Side-chain replacements in a minibinder against ribosomal protein uL23

The starting design is a 67-residue minibinder that lies along uL23, a protein of the large ribosomal subunit, here from Betaproteobacteria.

Target sequence: MNPRNIHRSSSQDRLMQVLIEPWVTEKATNCATQQNTYIFRVLRDATKLEVKAAVELLLSVQVTRVTVANVRGKLKRRGNQIGRRAKTRKAFVTLAPGNVLHHVEGVS

Starting design: ERTYYYRIPAPGLILTGKADEVRIYDLRTRRLVIRARGRYNPDTDRYTFFLAIPPGDYRIEARRRNQ

Computed backbone of the complex, before any changes:
């Protein structure tokens, strides 16, 4: 087993940035309970392999499958102007049996 | 600024909310386990934390700096 000897590189910094936030809807909750699949918003150019590596690194779980999809960005308001943010990418991450995630919202 | 007590049943923990910093203490030993800053999402004005933490009972101190 190799010791933990990290030469910080841009690809490791990138993995720490790939996951933006969990995607929380009733549909997402059903996927987690029925299929052990969690949905995340990720970087626009994130690959399946990057998402798998990021989830395994940051959350210490094993991932069996990742599917990605691009979705239209949300409308935003800035003063009296309305615009559309860049499109977002979501990832569907299926965990190995026996692995689960716990999400706590409203942490103030 | 706020303190939470949680039993964490699984190793992967995701926190979201207004706090930009958390400190997580093992409830039994009182030792600091994790100190982390959240990733800001300007679309929601919230922070997200992705944490690898063993199952257990924890005291979580959350705060928002500059508030």
């Amino acid at each position: 087993m190799n010791p933990r000897n990290i030469h910080r590189s841009s690809s490791q910094d990138r993995l720490m940035q790939v996951l933006i936030e969990p995607w929380v809807t009733e549909k997402a909750t059903n996927c987690a309970t029925q299929q052990n699949t969690y949905i995340f918003r990720v970087l626009r150019d994130a690959t399946k392999l990057e998402v798998k590596a990021a989830v395994e690194l940051l959350l210490s779980v094993q991932v069996t499958r990742v599917t990605v999809a691009n979705v239209r960005g949300k409308l935003k308001r800035r003063g009296n102007q309305i615009g559309r943010r860049a499109k977002t990418r979501k990832a569907f991450v299926t965990l190995a049996p026996g692995n689960v995630l716990h999400h706590v919202e409203g942490v103030s | 600024e706020r303190t939470y007590y949680y039993r964490i049943p699984a190793p992967g923990l995701i926190l979201t909310g207004k706090a930009d910093e958390v400190r997580i203490y093992d409830l039994r030993t009182r030792r600091l386990v994790i100190r982390a800053r959240g990733r800001y999402n300007p679309d929601t004005d919230r922070y997200t934390f992705f944490l690898a933490i063993p199952p257990g009972d924890y005291r979580i101190e959350a705060r928002r700096r500059n508030q």

The binder's second strand pairs, backbone to backbone, with the target's tail from H102 to V107. Its fifth and sixth strands cover the target's stretch from Q17 to E21 and the helical residues L58 and L59. All structures and outcomes described here are a model's predictions, plausible but untested by experiment.

Each step makes replacements in the binder and compares the result with the reference, the best design so far.

1. Y to V at position 4 comes with R to A at position 39. Y4 rests on target V107 and hydrogen-bonds to the backbone of S108, while R39 lies against target Q17 and I20 and bonds to the backbone of Q17 and L19. If these replacements are introduced, binding is predicted to weaken, so the reference stands. Neither new residue keeps a steady contact, probably because both are too short to reach the target.

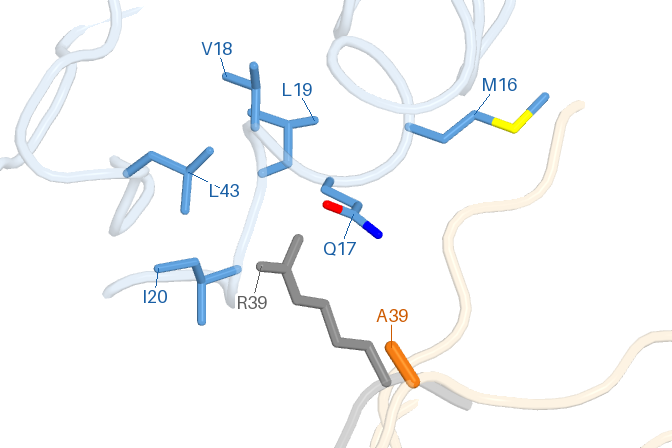
R to A at position 39 beside target Q17, L19 and I20, with the old side chain gray, the new one orange and the target blue. These views use one predicted model apiece and draw its polar contacts as dashes; the discussion ignores those that don't recur across predictions.

2. D to N at position 43 is paired with F to I at position 50. D43 forms a salt bridge with target R85, and F50 sits among target L19, I20, E21, F40, L58 and L59. With both installed, the design is expected to be an inferior binder and is set aside. Uncharged N43 loses the salt bridge, and the smaller I50 no longer meets target I20 or E21. Either loss could contribute.

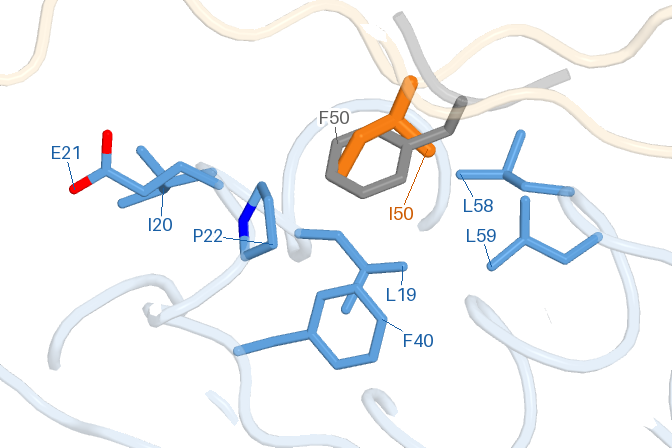
F to I at position 50 among target L19, I20, E21, F40, L58 and L59.

3. L to H at position 13 and T to N at position 16 both alter the second strand. L13 leans on target H102. T16 touches target P22, hydrogen-bonds to H103 and pairs with the tail's backbone. Edited this way, the binder is predicted to bind far less strongly, and the reference stays. The model finds no convincing placement for it. Asparagine favors strands less than threonine does, which may matter, but the histidine could also be responsible.

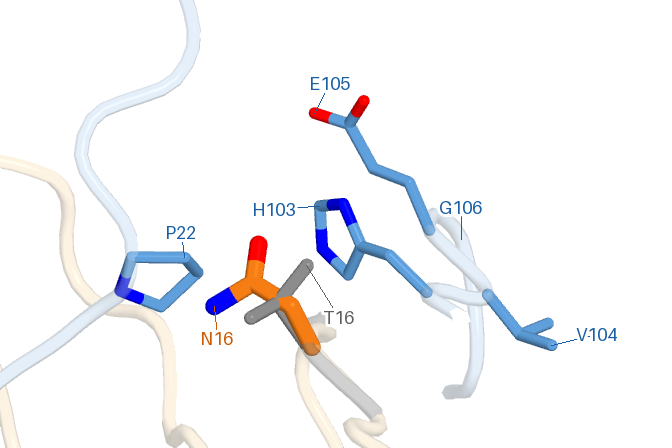
T to N at position 16 near target P22, H103 and V104.

4. I to M at position 14 accompanies A to F at position 62. I14 nestles against target P22, F40, L59 and H103, whereas A62 only grazes target V107 and S108. This variant is a weaker predicted binder than the reference and is dropped. M14 keeps the old contacts and adds target L101, and F62 meets target G106. However, binder R2, Y4 and L15 lose contacts with target V107 or S108, suggesting that the new bulk displaces the tail's end.

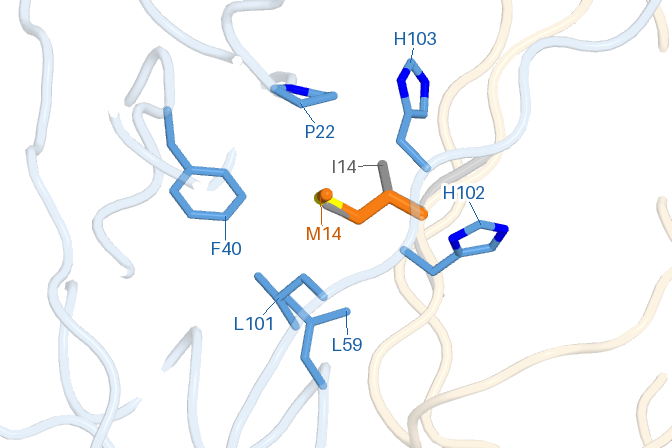
I to M at position 14 among target P22, F40, L59, L101 and H103.

5. F to Y at position 50 joins A to Y at position 52. F50 occupies the largely hydrophobic patch around target F40, while A52 touches target L59 and bonds to the backbone of L58. If both tyrosines go in, modelled binding falls sharply, and neither is kept. No reliable bound arrangement emerges. Burying a hydroxyl at 50 could be costly, as could fitting a ring into alanine's space at 52.

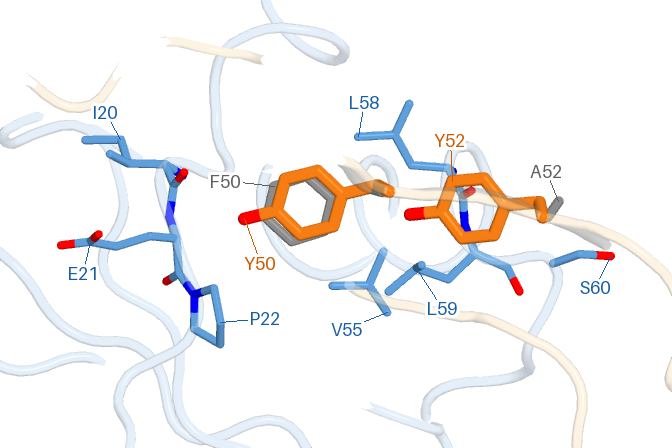
F to Y at position 50 and A to Y at position 52, overlaid on the reference's pose near target I20, L58 and L59.

6. N to A at position 41 replaces a side chain that touches and hydrogen-bonds to target E21. With alanine installed, the design is predicted to be a superior binder and becomes the reference. A41 only brushes that glutamate, but binder T44 now hydrogen-bonds to it. The smaller residue may let E21 settle against a better-placed partner, so giving up a hydrogen bond need not be a loss.

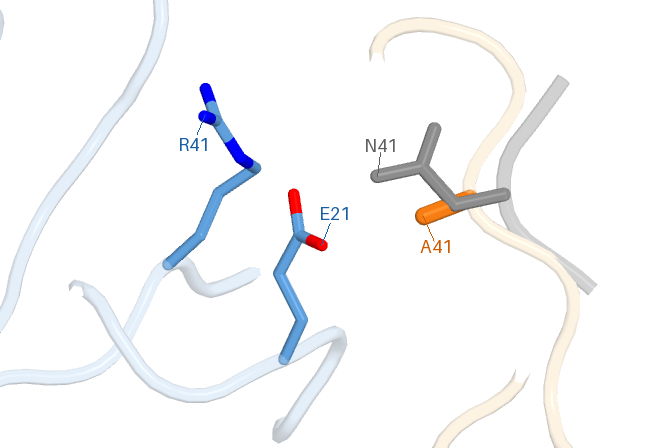
N to A at position 41 beside target E21 and R41.

7. Y to W at position 6 comes with G to Y at position 12. Y6 rests on target V104, and G12 makes a backbone hydrogen bond with target H102. Edited this way, the binder is expected to bind much less strongly, leaving the reference in place. The model cannot dock it with confidence. A ring in place of glycine plausibly obstructs the strand pairing, though the tryptophan's share is unknown.

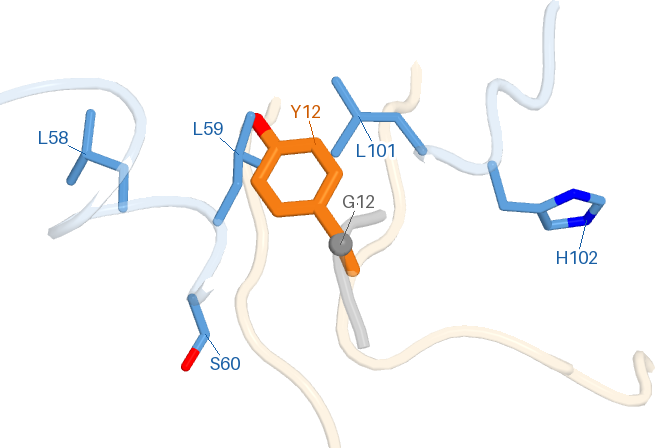
G to Y at position 12, overlaid on the reference's pose near target L59, L101 and H102.

8. T to S at position 16 removes a methyl group from the residue that contacts target P22 and H103. The serine variant is about level with the reference in predicted binding, and threonine stays. S16 gives up the packing but retains the hydrogen bond to target H103 and the backbone pairing. Those bonds appear to matter more than the methyl.

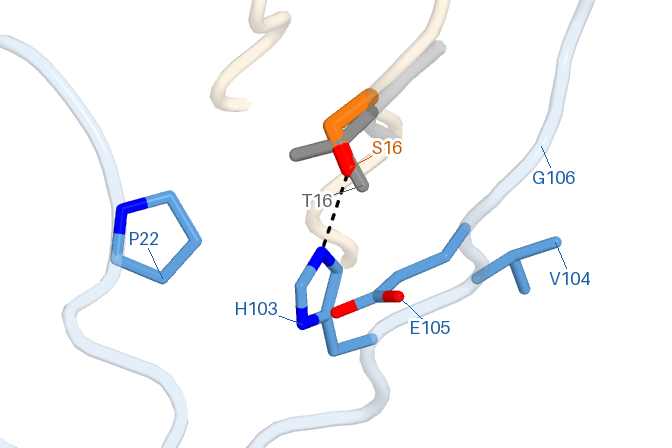
T to S at position 16 near target P22, H103 and V104.

9. T to S at position 44 is combined with A to S at position 52. T44 hydrogen-bonds to target E21, and A52 lies against target L58 and L59. If both serines are introduced, binding is predicted to improve, and this design becomes the reference. S44 keeps the bond to E21. S52 keeps its backbone bond with L58 and trades packing on L59 for a hydrogen bond to target S60. That bond is a plausible source of the gain, although neither replacement is tested alone.

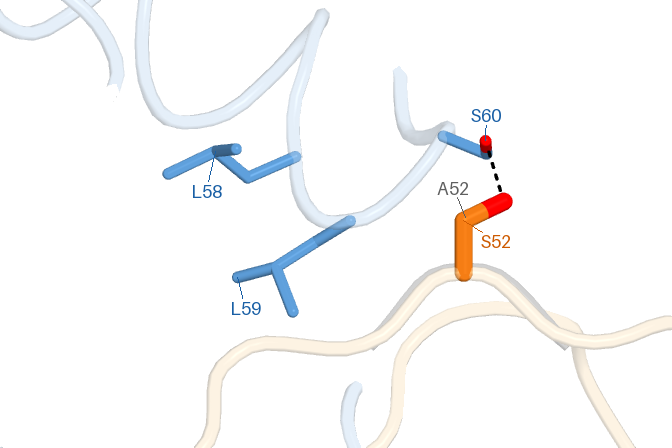
A to S at position 52 beside target L58, L59 and S60.

10. S to P at position 52 changes the residue now bonded to target L58 and S60. With proline installed, the design is an inferior binder in the model, so serine remains. P52 touches L58 but makes neither hydrogen bond. Proline has no backbone NH and no hydroxyl, which likely explains the decline.

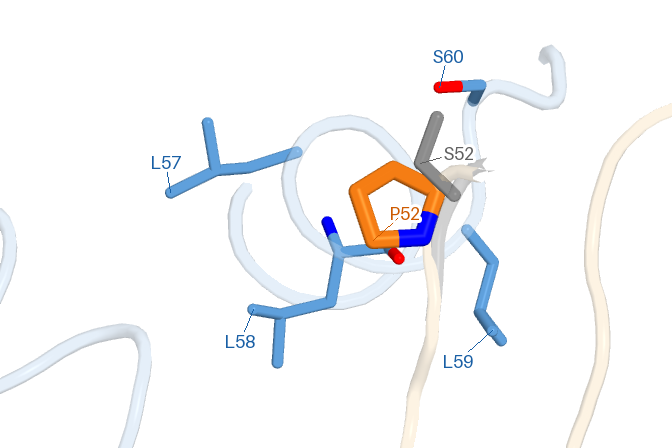
S to P at position 52 beside target L58, L59 and S60.

11. F to I at position 50 is now made alone, where the ring spans target L19, I20, E21, F40, L58 and L59. Edited this way, the binder is predicted to bind less strongly, and phenylalanine is retained. I50 still reaches L19, L58 and L59 but loses the rest. Being hydrophobic is apparently not enough here, since the patch also seems to need the ring's breadth.

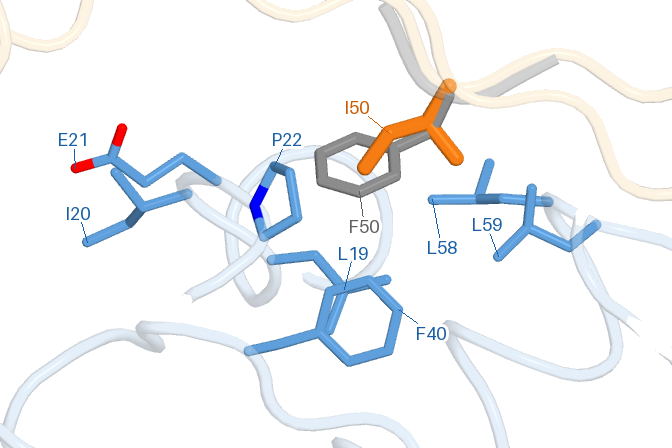
F to I at position 50 among target L19, I20, E21, F40, L58 and L59.

12. R to Y at position 39, T to I at position 48 and A to M at position 62 arrive together. R39 bonds to the target backbone at Q17 and L19, T48 rests on target E21 and P22, and A62 skims the tail's end. This variant is a far weaker predicted binder than the reference and is discarded. I48 keeps its neighbors, but Y39 merely grazes target M16, and M62 scarcely meets target G106. Binder R2 and Y4 also lose contacts with target S108. Losing arginine's hydrogen bonds probably contributes, as it may in step 1.

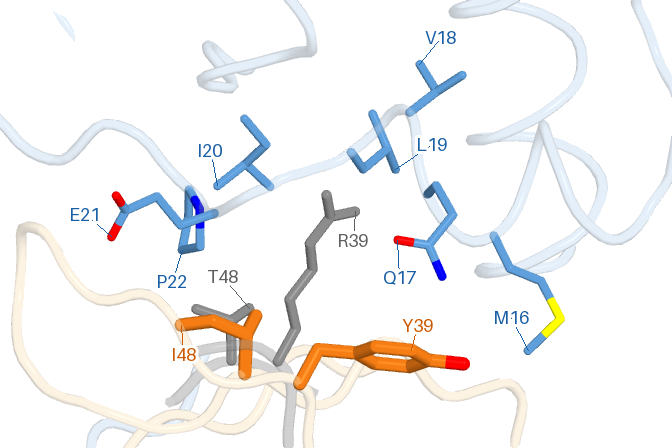
R to Y at position 39 and T to I at position 48 along target M16 to P22.

13. P to E at position 9, I to L at position 14 and A to N at position 41 are made together. P9 touches target H102, I14 sits among target P22, F40, L59 and H103, and A41 rests on target E21. If these are introduced, computed binding weakens greatly, and the reference holds. E9 makes a backbone hydrogen bond to H102, L14 loses P22, and N41 bonds to target E21 and R41. Undoing step 6 and loosening the fit at 14 may outweigh the added bonds.

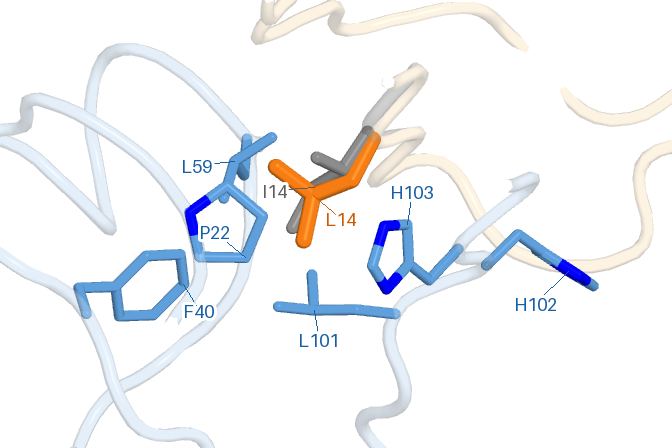
I to L at position 14 among target P22, F40, L59 and H103.

14. Y to I at position 6 is paired with P to E at position 54. Y6 lies on target V104, while P54 has no lasting target contact. With both installed, the design is expected to be a superior binder and takes over as the reference. I6 touches V104 only lightly, and E54 stays clear of the target. The contacts do not explain the gain.

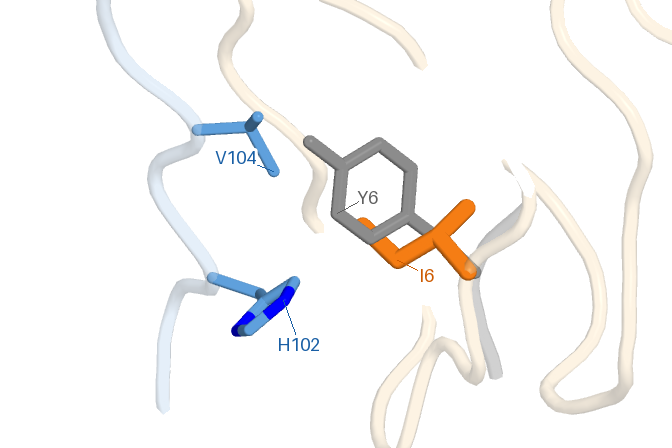
Y to I at position 6 near target H102 and V104.

15. E to Q at position 1, K to L at position 18 and Y to F at position 25 come together. Only K18 engages the target, bonding to the backbone of V107 and touching S108. Edited this way, the binder is predicted to bind more strongly, and all three are carried forward. L18 makes the same contacts as lysine, and Q1 and F25 make no steady ones. The benefit may lie within the binder's own fold, but the interface offers no explanation.

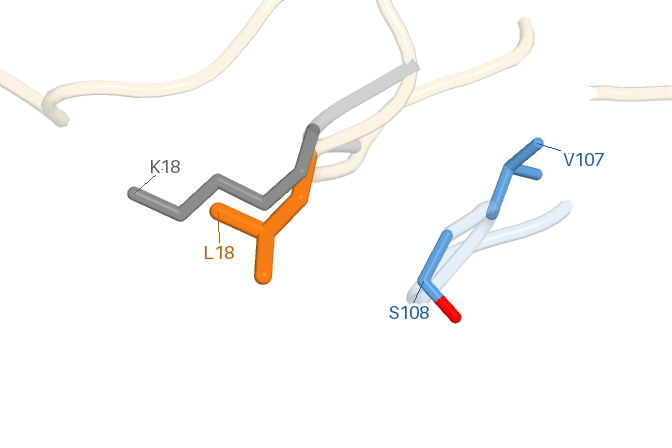
K to L at position 18 beside target V107 and S108.

16. D to E at position 43 lengthens an acid that forms salt bridges with target R41 and R85, close to the like charge of target E21. The glutamate variant is about the same as the reference in predicted binding, so aspartate stays. E43 keeps the bridge to R41, loses R85 and touches target T88, which seems to be a roughly even trade.

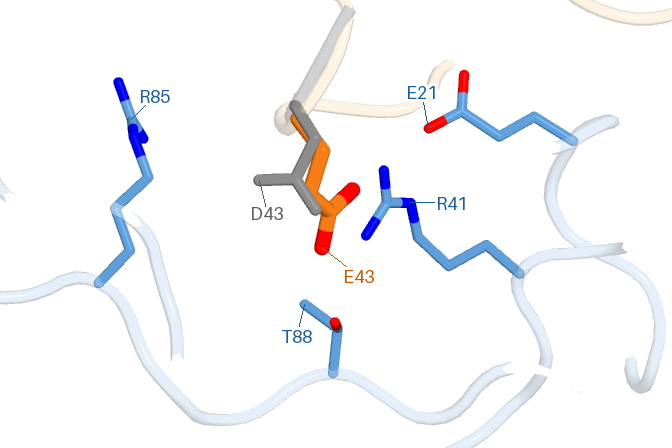
D to E at position 43 among target E21, R41, R85 and T88.

The best design overall comes from step 15 and carries the replacements of steps 6, 9, 14 and 15. It is predicted to bind far better than the start, with a confidently modelled interface.

Final design: QRTYYIRIPAPGLILTGLADEVRIFDLRTRRLVIRARGRYAPDSDRYTFFLSIEPGDYRIEARRRNQ

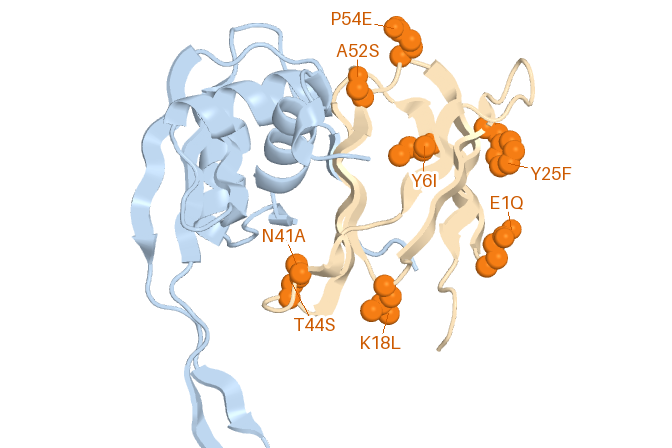
The final complex, with the target pale blue, the binder pale orange and the side chains that differ from the start as orange spheres.

The predictions favor a binder that pairs a strand with the target's tail and covers the hydrophobic patch around target F40, L58 and L59. In the binder, that means glycine at 12, isoleucine at 14, threonine or serine at 16 to bond with target H103, and phenylalanine at 50.

Around this core, they favor Y4 against the tail's end, R39 reaching the target backbone, an acid at 43 near the target's arginines, and a small residue at 41 with a hydroxyl at 44 for target E21. Serine suits position 52, where it bonds to both target L58 and S60.

The clearest things to avoid are isoleucine at 50 and proline at 52. Bulky residues at 12, 52 or 62 and the loss of R39 also look unfavorable, though each appears only alongside other replacements.